The target is a bacterial DUF1778 domain-containing protein.

Target sequence: MDNKTKIIAAYGVKEGKGKALVFEADLANKEDADFATDLEAVSATKPQNLQEFITRLVEVQKMPKQ

Starting minibinder sequence: SKIRMRVIIRRGKRRVIVIATIREVDENGEEEEIPVLILTFPNDKGVEREVRELIDLLVRILRRLFGLPVEPEVEVVEEDN

Computed backbone of the complex, before any changes:
Amino acid sequence: MDNKTKIIAAYGVKEGKGKALVFEADLANKEDADFATDLEAVSATKPQNLQEFITRLVEVQKMPKQ
Amino acid sequence: SKIRMRVIIRRGKRRVIVIATIREVDENGEEEEIPVLILTFPNDKGVEREVRELIDLLVRILRRLFGLPVEPEVEVVEEDN
């Protein structure tokens, strides 16, 4: 469990109630670490709801590679 | 349990709009459909493959976030605009 880390995917809902999802990442796994980075980046944009969160996450993950 | 996801693909002459929702239990124990994605694509020759890949990616993302299997149900709506 040395590299397991809980990543909080947080988004706001109306009336001050927030929701959060937890992803347990194995940071020694590059794919998990990249996903965790994307989750934290999207959370930092303060999405107002789950739709904004997921849409932004999809757009980040669709970025081109060679 | 599992996550039920509905995907509505609105196909117009110039654009294809993909709308996805999931079912979630609210604080009163009632099920509600929650939107999770709205994306628009130009309606060109690659759009069907791009939308299919988007749905596969979305299923993978939701499965990882919620820790549950995801069951997609896809509906295509043809529009005249």
């Amino acid at each position: 469990m040395d590299n397991k880390t809980k990543i909080i995917a947080a988004y706001g809902v109306k009336e001050g109630k927030g929701k959060a999802l937890v992803f347990e990442a194995d940071l020694a796994n590059k794919e998990d670490a990249d996903f965790a980075t994307d989750l934290e980046a999207v959370s930092a944009t303060k999405p107002q709801n789950l739709q904004e969160f997921i849409t932004r996450l999809v757009e980040v993950q669709k970025m081109p590679k060679q | 349990s599992k996550i039920r996801m509905r995907v509505i693909i609105r196909r117009g002459k110039r654009r294809v709009i993909v709308i996805a929702t999931i079912r979630e239990v609210d604080e009163n124990g009632e099920e509600e459909e929650i939107p999770v994605l709205i994306l628009t694509f130009p309606n060109d020759k690659g759009v069907e493959r791009e939308v299919r890949e988007l749905i596969d990616l979305l299923v993978r993302i939701l499965r990882r976030l919620f820790g549950l299997p995801v069951e997609p149900e896809v509906e295509v709506v043809e529009e005249d605009n």

Every structure and binding outcome described here is a computational prediction, and none has been measured.

Round 1. The starting design is the current lead. What does Val36→Lys/Ile61→Val do, in the binder's third strand and first helix respectively?

Prediction: Binding is much weaker, and the lead stays. Val36 lies against target Leu50 and Ile54, and Ile61 against target Leu57, Val58 and Gln61, but the variant cannot be placed reliably. A charge facing a hydrophobic patch is a plausible cause, though the shorter side chain at 61 may contribute.

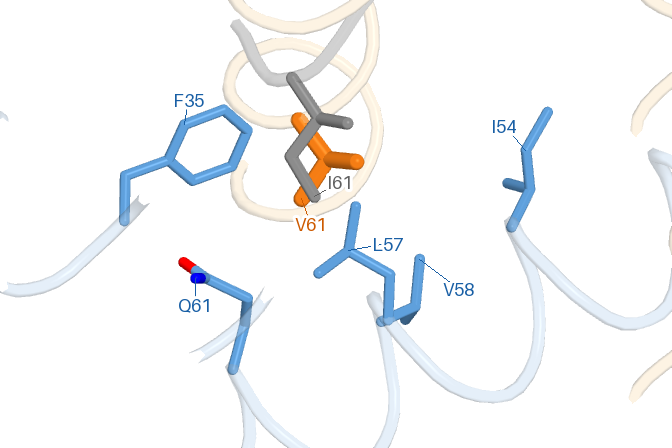
Ile61→Val near target Phe35, Leu57, Val58 and Gln61, with the old side chain gray, the new one orange and target residues blue. Only one of the repeated predictions is pictured each time, with dashes for its possible hydrogen bonds; the description keeps to bonds found in a majority of the models.

Round 2. How does the binder fare with Val36→Ile in the strand and Arg64→Met in the helix?

Prediction: Binding is stronger, and this becomes the current lead. Ile36 keeps target Leu50 and Ile54 while offering more hydrocarbon. Met64 gives up arginine's salt bridge to target Asp32, retains Phe23 and Phe35, and adds Glu31, which now also forms a salt bridge with binder Arg60. Binder Leu39 loses its packing on target Thr55. Methionine's flexible, nonpolar chain plausibly suits the aromatic rings, but either substitution could account for the gain.

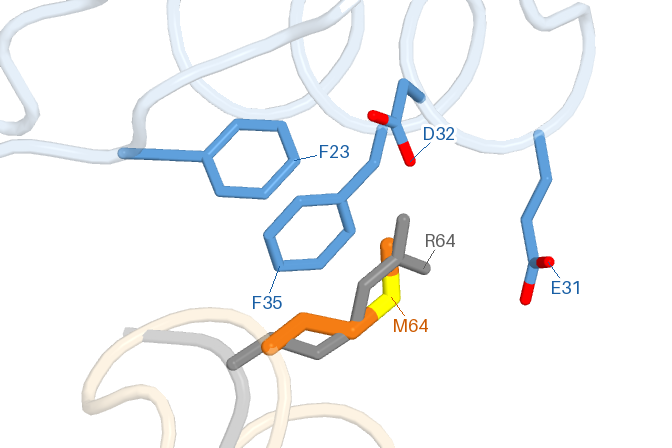
Arg64→Met beside target Phe23, Glu31, Asp32 and Phe35.

Round 3. What follows from Ile36→Tyr/Ile61→Tyr?

Prediction: The pair binds much more weakly and is dropped. In the lead, Ile36 meets target Leu50 and Ile54, while Ile61 meets target Phe35, Leu57 and Val58. With tyrosines, no dependable pose emerges, perhaps because the rings are too bulky for these sites.

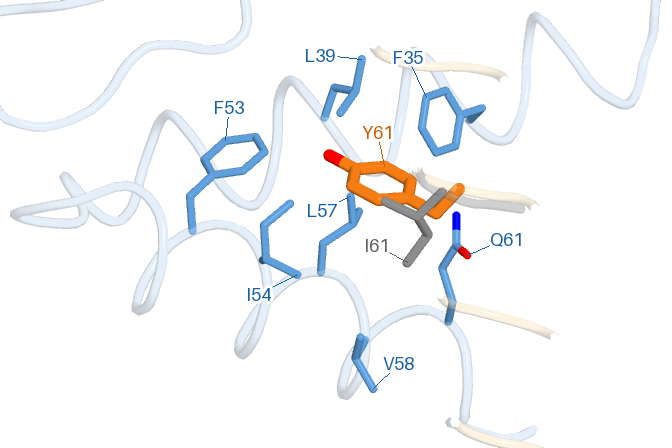
Ile61→Tyr, laid onto the earlier design's pose, near target Phe35, Leu57, Val58 and Gln61.

Round 4. What is the effect of Ile36→Met with Arg60→Lys in the helix?

Prediction: Much weaker binding leaves the lead in place. Met36 holds target Ile54 but loses Leu50. Lys60 preserves the salt bridge to target Glu31, without arginine's packing there or its hydrogen bond to Gln61. Binder Leu37 and Ile61 also come away from target Val58. Keeping charge and hydrophobicity seems insufficient when side-chain shape changes.

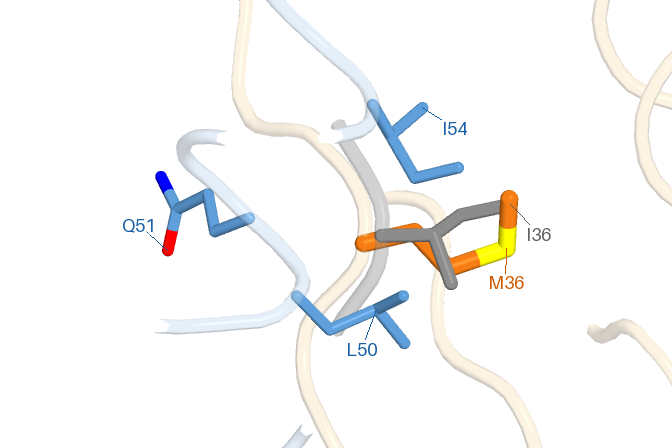
Ile36→Met beside target Leu50, Gln51 and Ile54.

Round 5. How does the binder's helix respond to Leu57→Glu/Ile61→Tyr?

Prediction: Binding is far weaker, so neither is kept. Binder Leu57 rests on target Val58, Gln61 and Lys62, with Ile61 also on Val58, whereas the variant's placement is uncertain. Tyr61 is shared with round 3, which makes it a suspect, but glutamate's effect cannot be separated out.

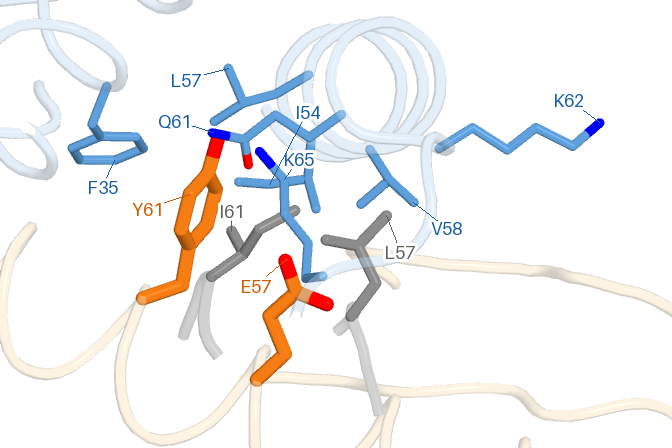
Leu57→Glu/Ile61→Tyr near target Phe35, Leu57, Val58, Gln61 and Lys62.

Round 6. What comes of Leu37→Thr in the strand together with Met64→Trp?

Prediction: This variant is a much weaker binder, and the lead stands. Leu37 packs against target Val58, while the smaller, polar threonine only grazes it and Gln51, Ile54 and Thr55. Trp64 keeps methionine's partners, and the backbone of binder Ile36 gains a hydrogen bond to target Thr55. Looser strand packing or an awkward tryptophan fit could outweigh that bond.

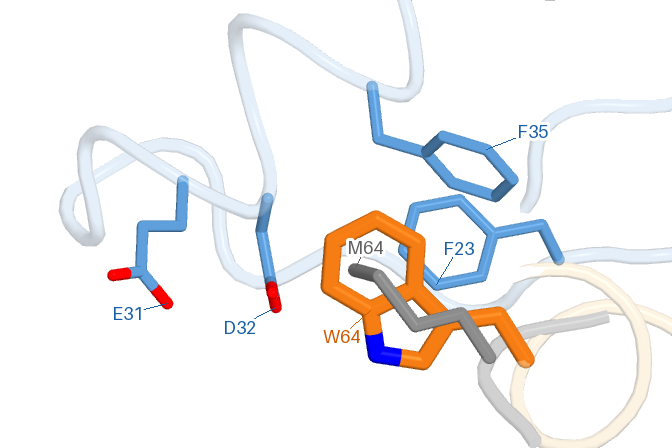
Met64→Trp beside target Phe23, Glu31, Asp32 and Phe35.

Round 7. What happens with Ile36→Met/Ile38→Ser, both in the strand?

Prediction: Binding weakens, and the pair is set aside. Met36 again misses target Leu50, and Ser38 only brushes the target's Gln51, where isoleucine packs. Binder Arg60 loses its hydrogen bond to target Gln61, and Ile61 leaves target Val58. The repeated loss of Leu50 suggests that methionine fits this patch less well than branched isoleucine.

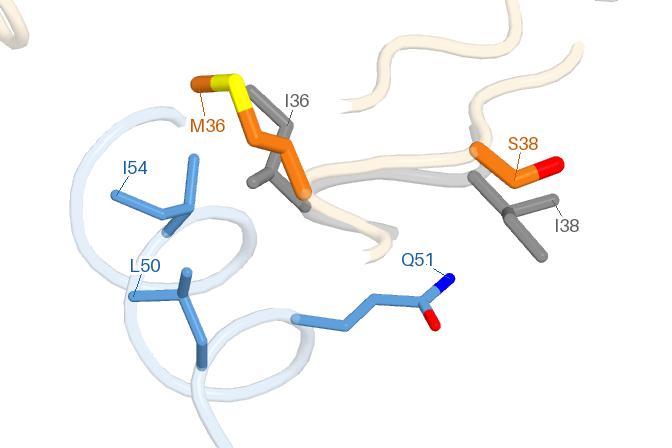
Ile36→Met/Ile38→Ser near target Leu50, Gln51 and Ile54.

Round 8. Where does Leu37→Pro/Met64→Arg leave the design?

Prediction: It binds more weakly than the current lead, which stays. Pro37 trades target Val58 for Gln51 and Thr55, and its neighbors Ile36 and Ile38 lose target Leu50 and Gln51 respectively, as might happen if proline distorts the strand. Arg64 keeps target Phe35 and forms a salt bridge with Glu31, but loses Phe23. Binder Arg60 also stops packing on that glutamate.

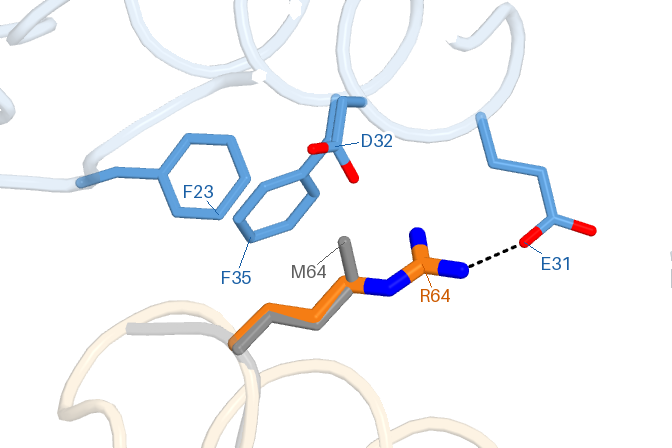
Met64→Arg beside target Phe23, Glu31, Asp32 and Phe35.

Round 9. What does Ile36→Ser/Met64→Phe bring?

Prediction: Binding becomes much weaker, and the lead is retained. The model finds no convincing arrangement for the complex. Serine removes most of the hydrocarbon covering target Leu50 and Ile54, and a rigid ring may fit less easily than methionine against target Phe23 and Phe35. Either could be responsible.

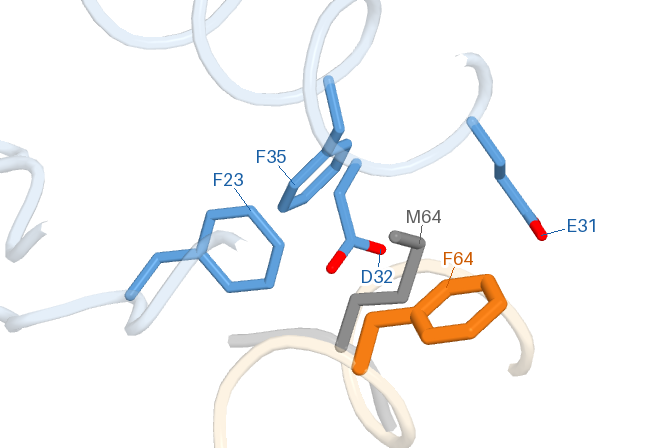
Met64→Phe, laid onto the earlier design's pose, near target Phe23, Glu31, Asp32 and Phe35.

Round 10. How does Leu57→Arg in the binder's helix perform alongside Glu79→Gly in a loop?

Prediction: Stronger binding makes this the current lead. Arg57 still packs on target Val58 and Gln61, though no longer on Lys62, and adds a hydrogen bond to Gln61 as Arg60 loses its own. Binder Glu50 gains a salt bridge to target Lys62. Arginine's long stem and polar tip plausibly suit this mixed surface. Position 79 has no steady target contact before or after, although an indirect effect remains possible.

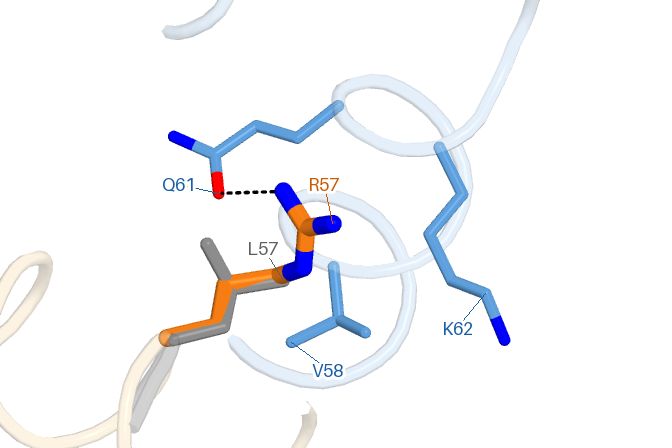
Leu57→Arg beside target Val58, Gln61 and Lys62.

Round 11. What results from Ile36→Val with Leu58→Glu in the helix?

Prediction: Binding is far weaker, and both are discarded. Ile36 covers target Leu50 and Ile54, and binder Leu58 lightly touches target Ile54 and Val58, but the variant has no reliable pose. Valine at 36 is accommodated in the starting design, so suspicion falls more on placing a charge beside those hydrophobic residues.

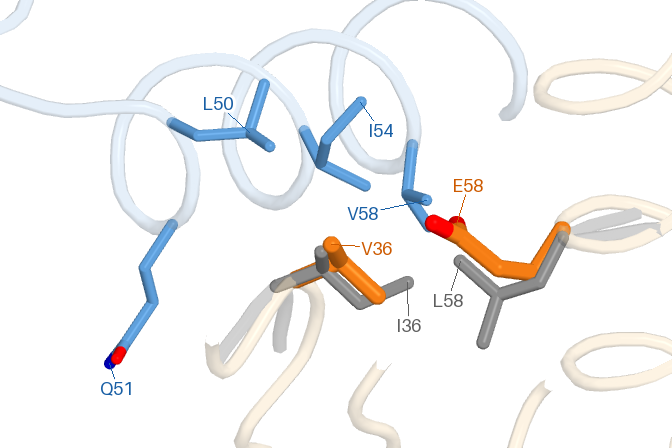
Ile36→Val/Leu58→Glu, laid onto the earlier design's pose, near target Leu50, Ile54 and Val58.

Round 12. What about Leu39→Tyr in the binder's strand, combined with Ile61→Ala?

Prediction: The result is weaker binding, with no change of lead. Binder Leu39 only skims target Thr55 and Val58, whereas tyrosine packs on and hydrogen-bonds to target Glu59. Ala61 touches target Phe35 in place of Leu57 and Gln61. Binder Arg57 shifts toward target Lys62, exchanging its Gln61 hydrogen bond and Val58 packing for a bond to the Val58 backbone. The new contacts may not repay the lost isoleucine packing.

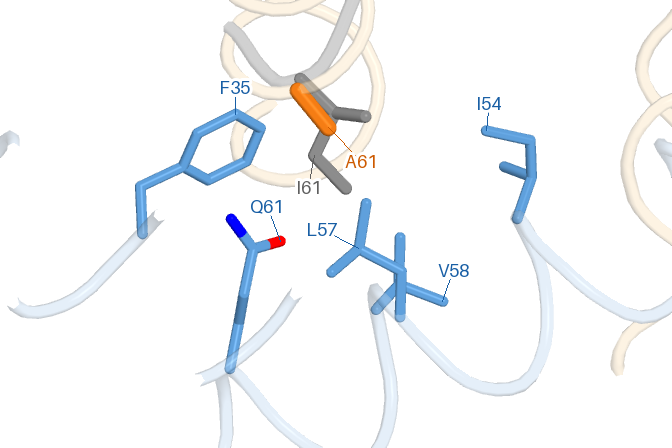
Ile61→Ala near target Phe35, Leu57, Val58 and Gln61.

Round 13. How does the helix take Arg57→Tyr/Arg60→Lys?

Prediction: Binding turns much weaker, so both arginines stay. Tyr57 packs on target Val58 and Gln61 but lacks the hydrogen bond, while Lys60 keeps both kinds of contact with target Glu31. Binder Ile61 trades target Gln61 for Phe35, and the salt bridge from binder Glu50 to target Lys62 disappears. A looser hold around Gln61 may be part of the explanation.

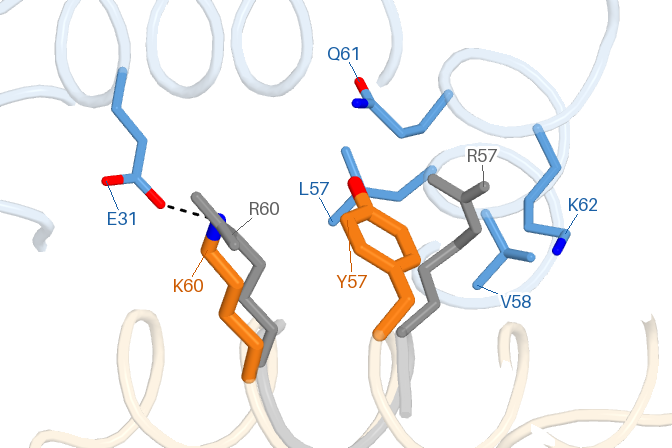
Arg57→Tyr/Arg60→Lys near target Glu31, Val58, Gln61 and Lys62.

Round 14. What do the helix substitutions Leu54→Val/Leu58→Met do?

Prediction: They give much weaker binding and are not carried forward. Val54 still packs on target Val58, and Met58 grazes it but no longer Ile54. Binder Arg57 loses its hydrogen bond to target Gln61, while binder Leu39 and Ile61 gain target Glu59 and Phe35 respectively. These modest shifts do not explain so large a decline.

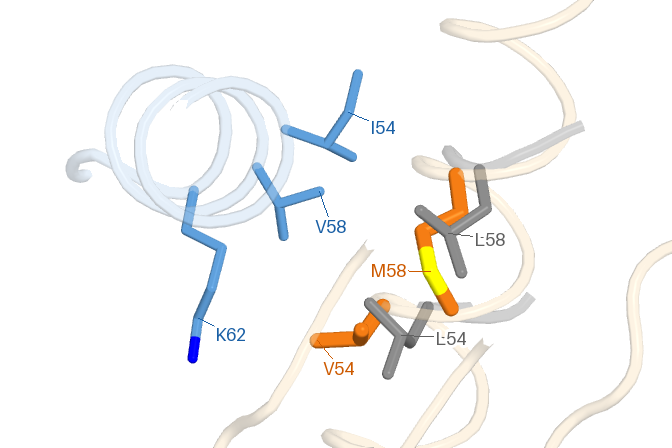
Leu54→Val/Leu58→Met near target Ile54, Val58 and Lys62.

Round 15. How does Ile61→Phe/Phe66→Leu, also in the helix, compare with the current lead?

Prediction: Binding is much weaker, and the lead holds. Ile61 sits against target Leu57 and Gln61, and Phe66 against target Leu21, but the variant's position cannot be trusted. As with tyrosine, a ring at 61 may crowd the site, though removing the ring at 66 could also matter.

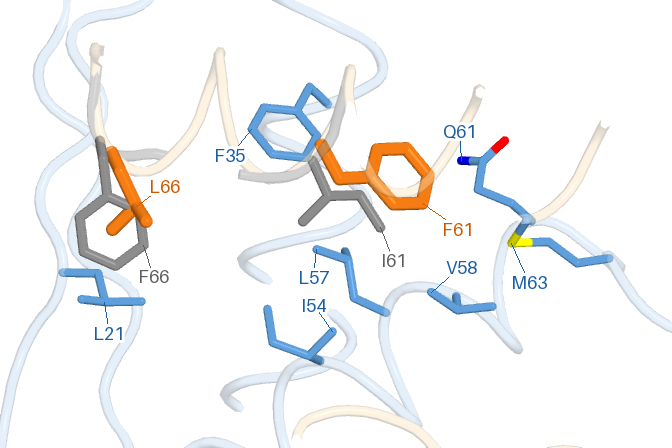
Ile61→Phe/Phe66→Leu near target Leu21, Phe35, Leu57 and Gln61.

Round 16. What does the strand make of Ile34→Trp/Ile36→Phe?

Prediction: With far weaker binding, the pair is dropped. Ile34 makes only slight contact with target Leu50, and Ile36 packs on Leu50 and Ile54. No credible pose remains after the change, possibly because two large rings keep the strand from settling against this target helix.

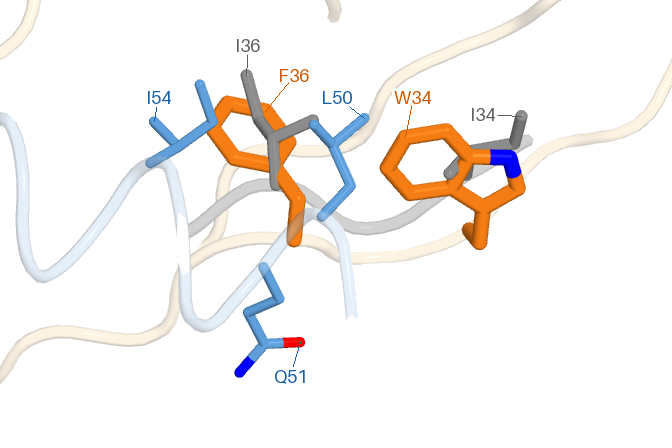
Ile34→Trp/Ile36→Phe, laid onto the earlier design's pose, near target Leu50, Gln51 and Ile54.

Round 17. What is the outcome of Ile36→Asp/Leu37→Phe?

Prediction: Binding is weaker, and the lead is unchanged. Asp36 loses target Leu50 and Ile54, making a backbone hydrogen bond to Gln51 instead. Phe37 moves from target Val58 to Gln51 and Ile54, and binder Glu50 loses its salt bridge. The ring may partly cover for the missing isoleucine, which could explain why a pose survives despite a charge at 36.

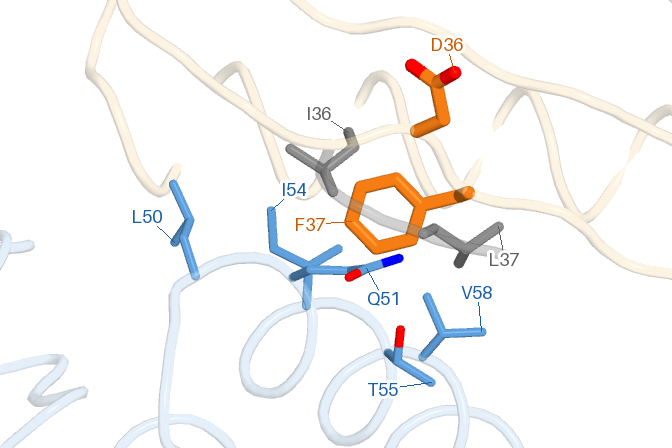
Ile36→Asp/Leu37→Phe near target Leu50, Gln51, Ile54 and Val58.

Round 18. How does the binder do with Leu39→Gln/Phe66→Tyr?

Prediction: Binding is stronger, and this becomes the current lead. Gln39 lightly touches target Val58 and Lys62, where leucine brushes Thr55 and Val58. Tyr66 keeps the packing on target Leu21, and binder Glu50 loses its salt bridge to target Lys62. More polar side chains may suit the interface's edges, but the contacts do not explain the gain or credit either substitution.

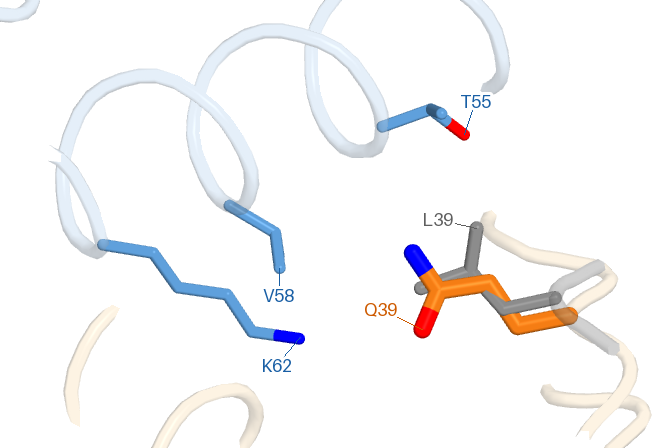
Leu39→Gln near target Thr55, Val58 and Lys62.

The best design overall carries Val36→Ile/Leu39→Gln/Leu57→Arg/Arg64→Met/Phe66→Tyr/Glu79→Gly. Its predicted binding is much stronger than the starting design's, and its interface is modelled with confidence.

Final sequence: SKIRMRVIIRRGKRRVIVIATIREVDENGEEEEIPILIQTFPNDKGVEREVRELIDRLVRILRMLYGLPVEPEVEVVEGDN

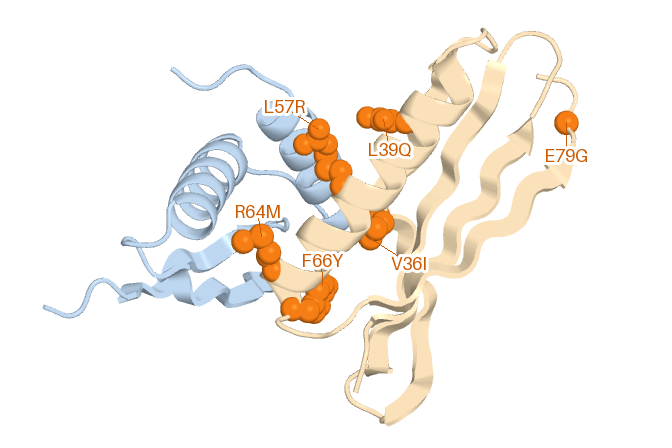
The whole final complex, with the target pale blue, the binder pale orange and side chains that differ from the start as orange spheres.

Against this target, the predictions favor a closely fitted hydrophobic core. In the binder's strand, position 36 does best with branched isoleucine against target Leu50 and Ile54. In its helix, Leu54 meets target Val58, Ile61 meets target Leu57 and Gln61, and flexible Met64 lies against target Phe23, Glu31 and Phe35. Binder Leu65, never varied, packs on target Leu21, Phe35 and Leu39, and the ring of Tyr66 also rests on Leu21.

Around that core, the predictions favor long polar side chains: arginine at binder position 57 to pack on and hydrogen-bond to target Gln61, and arginine at 60 to pair with target Glu31. Glutamine is accommodated at binder position 39.

They disfavor variants with aromatic rings at binder positions 36, 61 or 64, charges at 36 or 58, smaller side chains at 36, 37, 38, 54 or 61, methionine at 36 and lysine at 60. Because every round changes two residues, these preferences are inferences from pairs, and no single substitution is tested alone.